# Side-chain substitutions in a minibinder against phosphomevalonate dehydratase

The chemical problem at this site on archaeal phosphomevalonate dehydratase is to cover exposed hydrophobic side chains, such as Leu68, Ile94 and Met95, while accommodating the polar groups among them, such as Tyr25, Thr61 and Thr91. A 91-residue minibinder meets this surface mainly with its second, third and fourth helices. Every structure and binding effect here comes from computation, not measurement.

Target sequence: MAGRIIHPGNCKGPILYTEVPLLIYGGIDVSTGIILEEGHPLQGECIQDKILVFPRAKGSTVGSYTLLQVKANHQAPMAIINEHCEPIIATGVIMARIPCIDEIDIKRLKHANQLEIKEGNIMYC

Starting binder: DDEEIDELIEEAIEQAEEFAEELDEEEKEAYKLLAKLFKNEEELKEIFRQIIKLFKKEDDEESKKIIGKILLVFLVAFEKLRKKKKKKKKQ

In silico complex, binder last:
């Protein structure tokens, strides 16, 4: 399946999936990559080297800085897949060079364990 | 189309200056840190071009506001890069 390429890149790896919007600023520990957001289904999960799938970000406009911090700390996700990527998150993934595709019906990925992203195509593996 | 990009940059400068007054202290700090990550003018132009192409078609007010804040970061980074070039030439 394919969507809008926010930032290109090829990768293959484990999925981390949620249908709940994700709080980026204040919701992720930038030094460990662990999701801190209280009550979130992924609370306690580490985003490092995962293909992170969520519908959209929520919260503050400083999310782009958060993405750069996790990248600098080697805790960044391998890629991000969204239903909608907000402009500030798009800036963050472009600057941090994190592959990102939006306009994806993420429910189609619900049962995947592994994904491959190649030239803008998302494939089960 | 360098001319088209220059026009977009000029429009972005006008928008970013307007949004500068609306930034809170947390936002200002985040954008100052982002500005430190830019390495050269061509990298900045390319990122800016990508953001504009992705979101210029969106007419909603929230998206325009966020794009303006991003462009403020580009203004600060652009000035810092020009300052760095001057320092290097001076020796």
């Amino acid at each position: 399946m394919a969507g809008r390429i926010i930032h290109p890149g090829n990768c293959k790896g484990p999925i981390l999936y949620t249908e709940v919007p994700l709080l980026i600023y204040g919701g992720i520990d930038v030094s460990t990559g662990i999701i801190l957001e209280e009550g979130h289904p992924l609370q306690g999960e580490c985003i490092q080297d995962k293909i992170l799938v969520f519908p959209r970000a929520k919260g503050s406009t400083v999310g782009s800085y958060t993405l750069l911090q996790v990248k600098a700390n080697h805790q960044a996700p391998m890629a991000i897949i969204n239903e909608h990527c907000e402009p500030i998150i798009a800036t963050g993934v472009i600057m941090a060079r994190i592959p990102c595709i939006d306009e994806i019906d993420i429910k189609r990925l619900k049962h995947a364990n592994q994904l491959e992203i190649k030239e803008g195509n998302i494939m089960y593996c | 189309d360098d001319e088209e990009i220059d026009e977009l940059i000029e429009e972005a400068i006008e928008q970013a200056e307007e949004f500068a007054e609306e930034l809170d202290e947390e936002e200002k700090e985040a954008y100052k840190l982002l500005a430190k990550l830019f390495k050269n003018e061509e990298e900045l132009k390319e990122i800016f071009r990508q953001i504009i192409k992705l979101f210029k078609k969106e007419d909603d007010e929230e998206s325009k506001k966020i794009i303006g804040k991003i462009l403020l970061v580009f203004l600060v980074a652009f000035e810092k890069l020009r300052k760095k070039k001057k320092k290097k030439k001076k020796q």

All substitutions are in the binder, and each step is built on and compared with the running best, initially the starting design.

## Step 1: E27H and L54V

Binder Glu27 hydrogen-bonds to target Thr61. Binder Leu54 touches target Arg4 and Ile6, with a backbone hydrogen bond to Arg4. The pair appears to impair predicted binding. No reliable pose emerges, so the loss cannot be traced to either substitution.

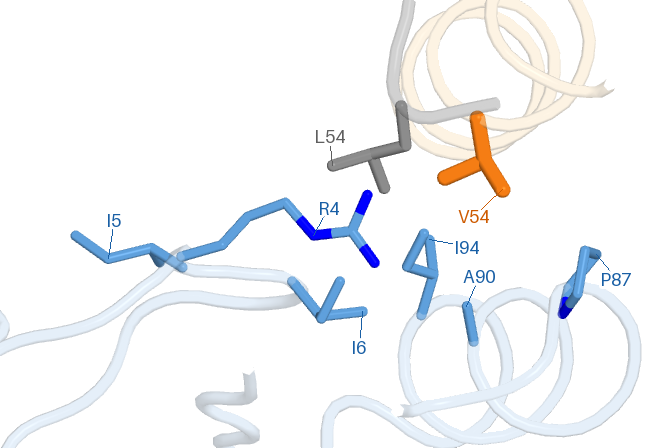
L54V near target Arg4, Ile6 and Ile94, with the old side chain gray, the new one orange and target residues blue. Throughout, dashed lines are the polar contacts of just the one model drawn; the description keeps to bonds found in a majority of the models.

## Step 2: E27L and I70M

Glu27 changes again, now with Ile70, which rests on target Pro87 and Ile88. Calculations indicate that the pair disfavors complex formation. The binder's placement is uncertain, but leucine cannot make the side-chain hydrogen bonds of glutamate, which may contribute.

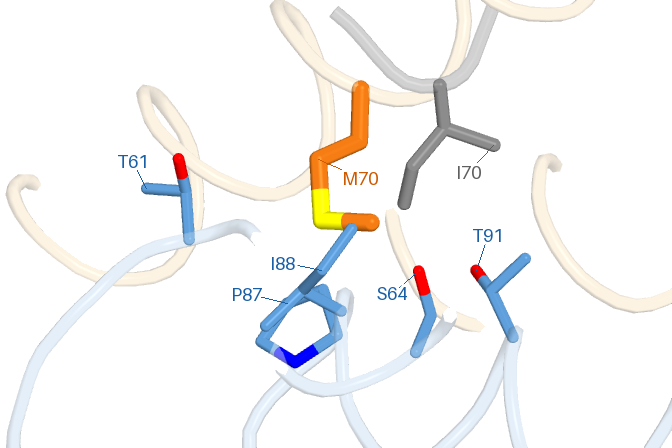
I70M laid onto the earlier pose, near target Pro87, Ile88 and Thr91.

## Step 3: E26H and L54F

Binder Glu26 hydrogen-bonds to target Tyr25, while Leu54 lies against target Arg4 and Ile6. This variant is predicted to be affinity-enhancing and becomes the running best.

His26 contacts target Tyr25, Val62 and Tyr65, and Phe54 spans target Ile6, Ala90 and Ile94. Both rings plausibly cover more nonpolar surface, though their contributions cannot be separated. The pose also shifts: binder Glu27 leaves target Thr61 for Tyr65, and binder Leu33 moves to target Leu68 and Gln69.

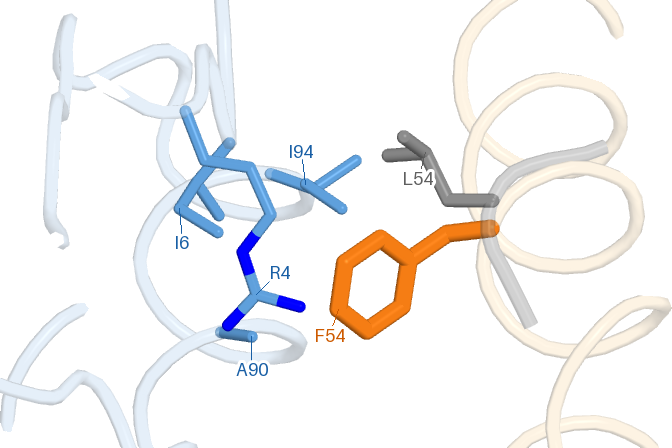
L54F, with the old binder laid onto the new pose, near target Ile6, Ala90 and Ile94.

## Step 4: H26W and F74E

Binder His26 sits among target Tyr25, Val62 and Tyr65, and binder Phe74 touches target Met95. In the model, the pair seems to hurt binding badly. There is no dependable pose; tryptophan may be too large, or glutamate may bring an unpaired charge against methionine.

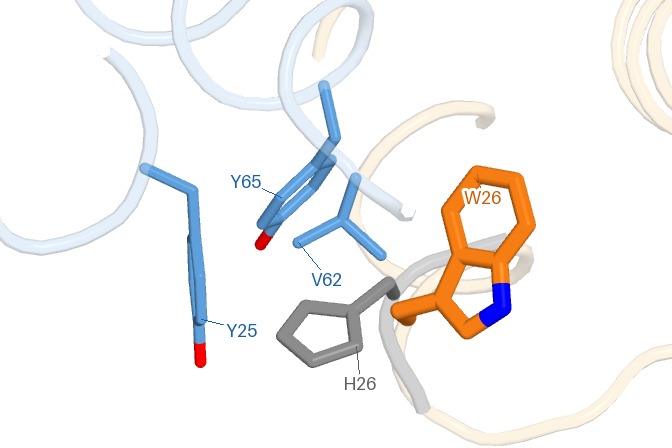
H26W beside target Tyr25, Val62 and Tyr65.

## Step 5: A30G and L33F

In the second helix, Ala30 faces target Tyr65 and Leu33 meets target Leu68 and Gln69. Predicted affinity decreases sharply relative to the running best. The complex is not confidently modelled, but glycine tends to destabilize helices, and phenylalanine may fit poorly in leucine's place.

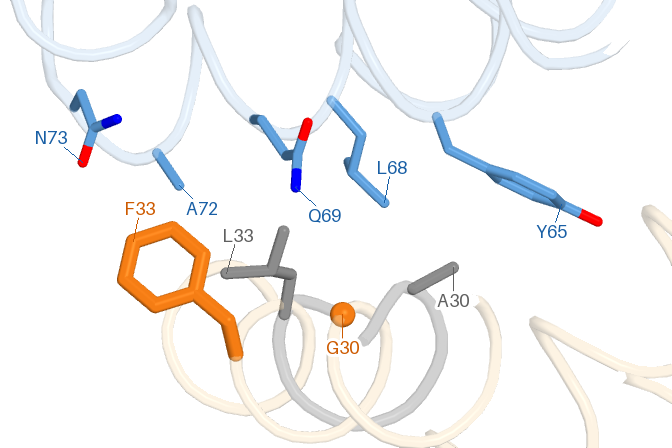
L33F and A30G laid onto the earlier pose, near target Tyr65, Leu68 and Gln69.

## Step 6: E27M and L37R

Binder Glu27 contacts target Tyr65, and binder Leu37 contacts target Leu68 and Ala72. The computed complex is likely much looser than with the running best. Its geometry is unresolved, though placing arginine's charge against two nonpolar residues could be costly.

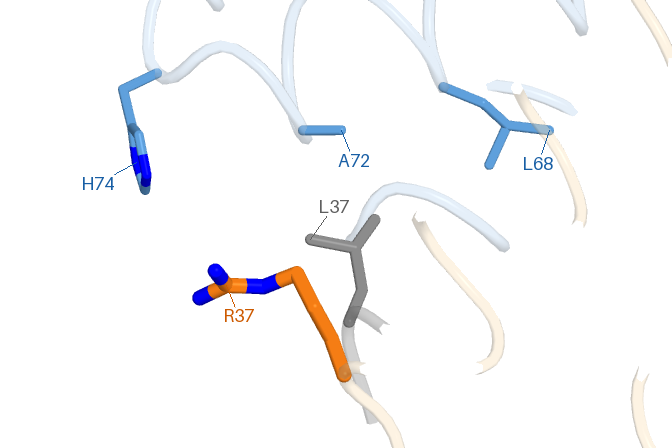
L37R near target Leu68, Ala72 and His74.

## Step 7: F38A and I51V

Phe38, in a binder loop, leans on target Arg97, and binder Ile51 touches target Ile94. These substitutions appear to weaken predicted binding. Val51 reaches target Thr91 and Ile94, but Ala38 has no stable partner, and binder Leu37 and Ile70 lose target Leu68 and Tyr65, respectively. Removing the ring may loosen the surrounding packing.

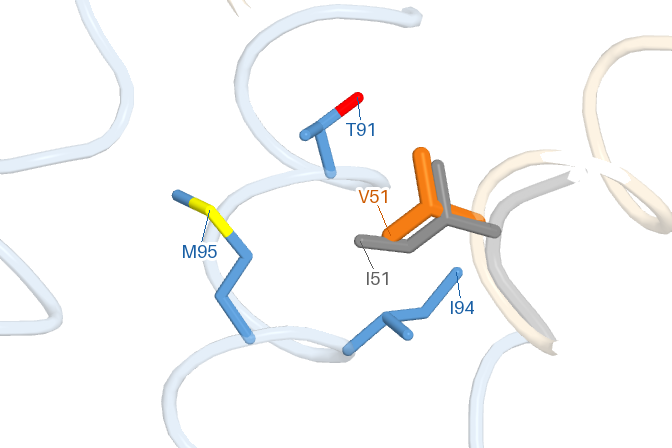
I51V near target Thr91, Ile94 and Met95.

## Step 8: I51V and F74L

The same shortening of Ile51, next to target Ile94, now accompanies a change at Phe74, next to target Met95. Calculations find the pair roughly neutral toward complex formation, and the running best stays.

Val51 moves to target Thr91 and Leu74 makes no lasting contact, while binder Ile47 and Gln50 pick up target Met95 and Ile94, which may compensate. Valine's tolerance here points toward F38A as the likelier liability in step 7.

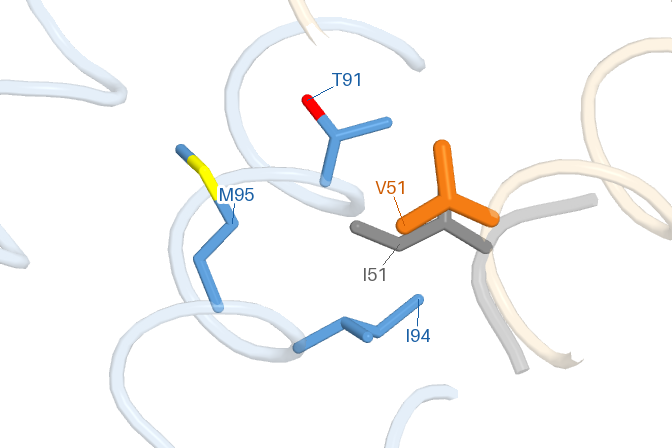
I51V alongside target Thr91, Ile94 and Met95.

## Step 9: F38W and I70L

Binder Phe38 touches target Arg97, and binder Ile70 touches target Tyr65, Thr91 and Met95. The variant is predicted to be affinity-preserving and is not carried forward. Trp38 contacts target Lys71, Ala96 and Arg97 and hydrogen-bonds to the Met95 backbone, while Leu70 loses Tyr65. Gain and loss may cancel, or neither may matter much.

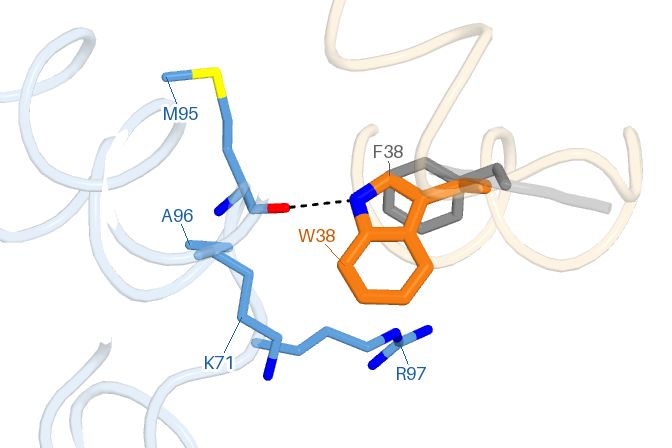
F38W among target Lys71, Met95, Ala96 and Arg97.

## Step 10: A30F and I51M

Binder Ala30 lies against target Tyr65, and binder Ile51 against target Ile94. The pair seems very damaging to modelled binding. No trustworthy pose is found, but a phenyl ring in place of a methyl group could push the second helix off the target.

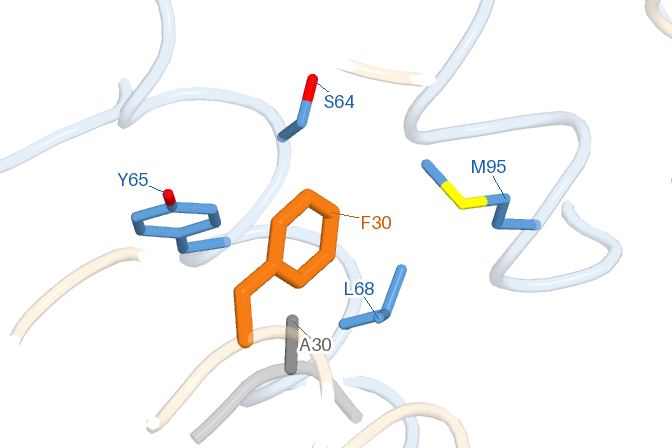
A30F near target Ser64, Tyr65 and Leu68.

## Step 11: E43K and I47Y

Binder Glu43 forms a salt bridge with target Arg97, and binder Ile47 contacts target Ile94 and Arg97. Computed affinity falls steeply. With the pose undefined, two explanations remain: lysine turns attraction to Arg97 into repulsion, and tyrosine may crowd the same area.

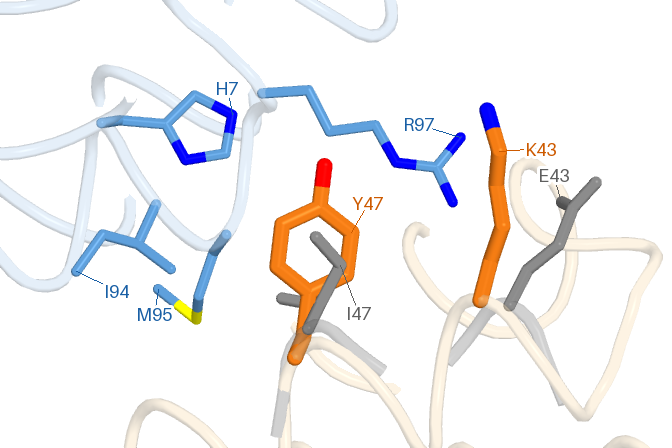
I47Y and E43K laid onto the earlier pose, near target Ile94, Met95 and Arg97.

## Step 12: A30L and L33W

Both Ala30, facing target Tyr65, and Leu33, facing target Leu68 and Gln69, become larger. The predicted complex is likely far looser. The model settles on no clear arrangement, perhaps because the opposing helices leave little room for added bulk.

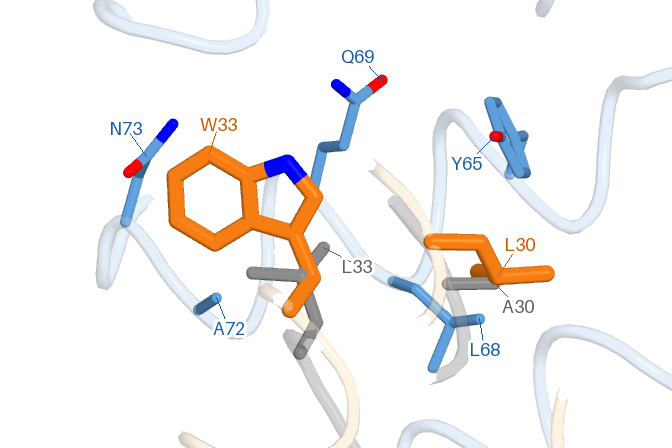
L33W and A30L near target Tyr65, Leu68 and Gln69.

## Step 13: E27Y and A30V

Binder Glu27 and Ala30 both contact target Tyr65. Replacing them appears to impair computed binding severely, and no credible pose results. Glycine, phenylalanine, leucine and valine at position 30 have all accompanied large losses. Each had a partner substitution, but the pattern suggests a need for alanine's small size and helix preference.

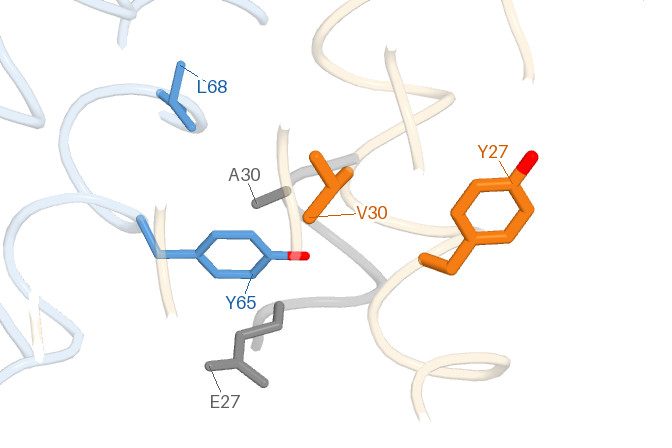
A30V and E27Y near target Tyr65 and Leu68.

## Step 14: I47T and F55N

In the third helix, Ile47 touches target Ile94 and Arg97, and Phe55 touches target Pro87. Calculations indicate that the pair favors complex formation, making it the running best.

Thr47 keeps Ile94, and Asn55 hydrogen-bonds to target Thr91. Binder Leu37 gains a backbone hydrogen bond to target Arg97, and binder Ile51 reaches target Met95, although binder Ile70 loses it. Smaller side chains may let the helix settle while giving Thr91 a polar partner; neither substitution is tested alone.

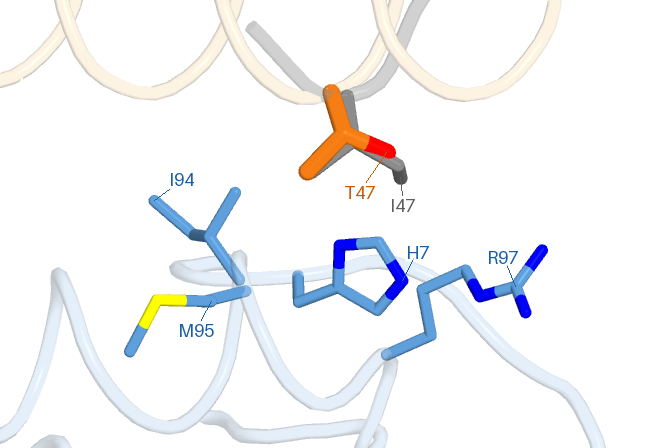
I47T near target Ile94, Met95 and Arg97.

## Step 15: E27Q and L37M

Binder Glu27 rests on target Tyr65, while binder Leu37 touches target Ala72 and makes its backbone hydrogen bond to Arg97. The variant is predicted to be strongly affinity-enhancing and becomes the running best.

Gln27 keeps Tyr65, and Met37 lies across target Leu68, Lys71 and Ala72. Binder Ile66 gains target Thr61, and binder Ile70 regains target Met95. Flexible, uncharged methionine may follow this surface better, and glutamine sheds a charge while keeping glutamate's shape. Either or both could account for the gain.

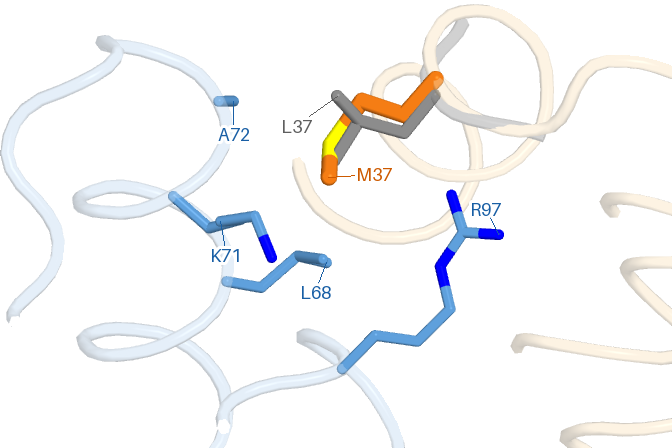
L37M near target Leu68, Lys71, Ala72 and Arg97.

## Step 16: L33N and I51V

Binder Leu33 now covers target Leu68, Gln69 and Ala72, and binder Ile51 covers target Thr91, Ile94 and Met95. The pair seems to hurt predicted binding greatly.

Val51 retains all three partners, but Asn33 holds none steadily. Binder His26 also loses target Tyr25 and Tyr65, while binder Tyr31 moves onto Tyr65 and Leu68. Since I51V was tolerated in step 8, albeit in an earlier design, the short, polar asparagine is the likelier cause.

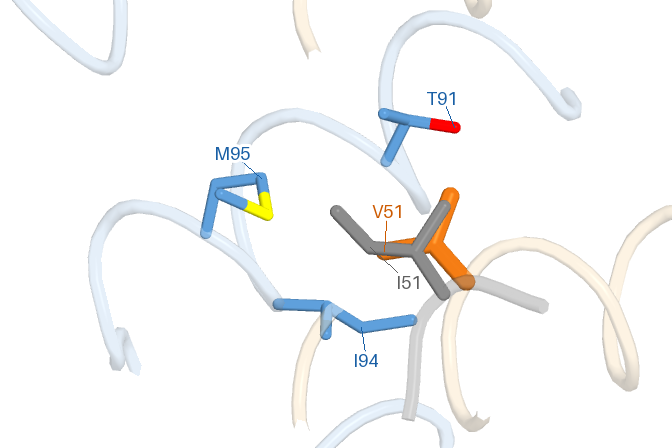
I51V facing target Thr91, Ile94 and Met95.

## Step 17: L33N and F38S

Leu33, on target Leu68, Gln69 and Ala72, changes together with Phe38, on target Arg97. Modelled affinity drops heavily. The binder cannot be placed with confidence, consistent with the removal of two hydrophobic supports.

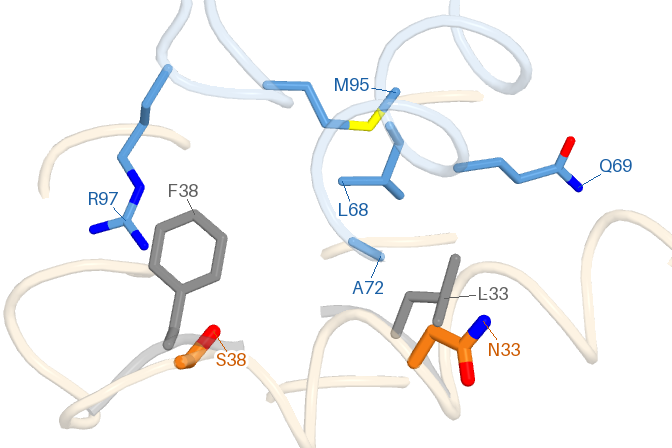
L33N and F38S laid onto the earlier pose, near target Leu68, Ala72 and Arg97.

## The resulting design

The overall best comes from step 15 and carries E26H, E27Q, L37M, I47T, L54F and F55N. It is predicted to bind far better than the starting design, with a confidently modelled interface.

Final binder: DDEEIDELIEEAIEQAEEFAEELDEHQKEAYKLLAKMFKNEEELKETFRQIIKFNKKEDDEESKKIIGKILLVFLVAFEKLRKKKKKKKKQ

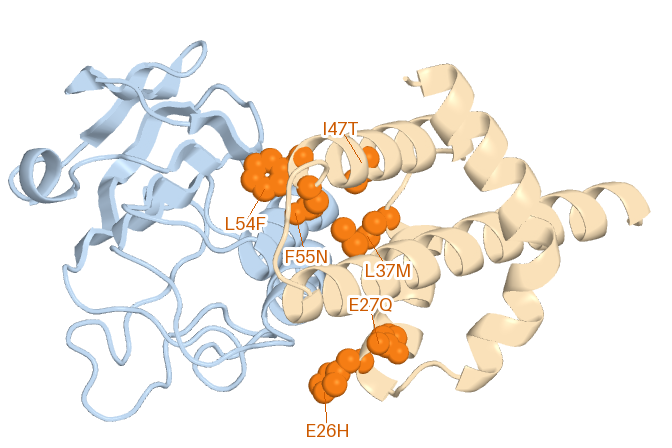
The whole final complex, with the target pale blue, the binder pale orange and side chains that differ from the start as orange spheres.

## What this target wants from a binder

Because substitutions come in pairs, preferences at single positions are inferences. Along target Tyr65 to Ala72, the predictions favor closely sized binder residues: a modest ring at His26, a neutral amide at Gln27, a small Ala30, and aliphatic Leu33 and Met37. Near target Arg97, they favor acidic Glu43 and an aromatic residue at 38.

Around target Thr91, Ile94 and Met95, they favor nonpolar packing from binder Ile51, Phe54 and Ile70, with a compact Thr47 and a hydrogen-bonding Asn55. Valine at 51 and leucine at 70 or 74 can be tolerated.

The predictions argue against replacing Ala30, adding bulk at 26, 33 or 47, shrinking 33 or 38, introducing charge at 37 or 74, and putting a positive residue opposite target Arg97.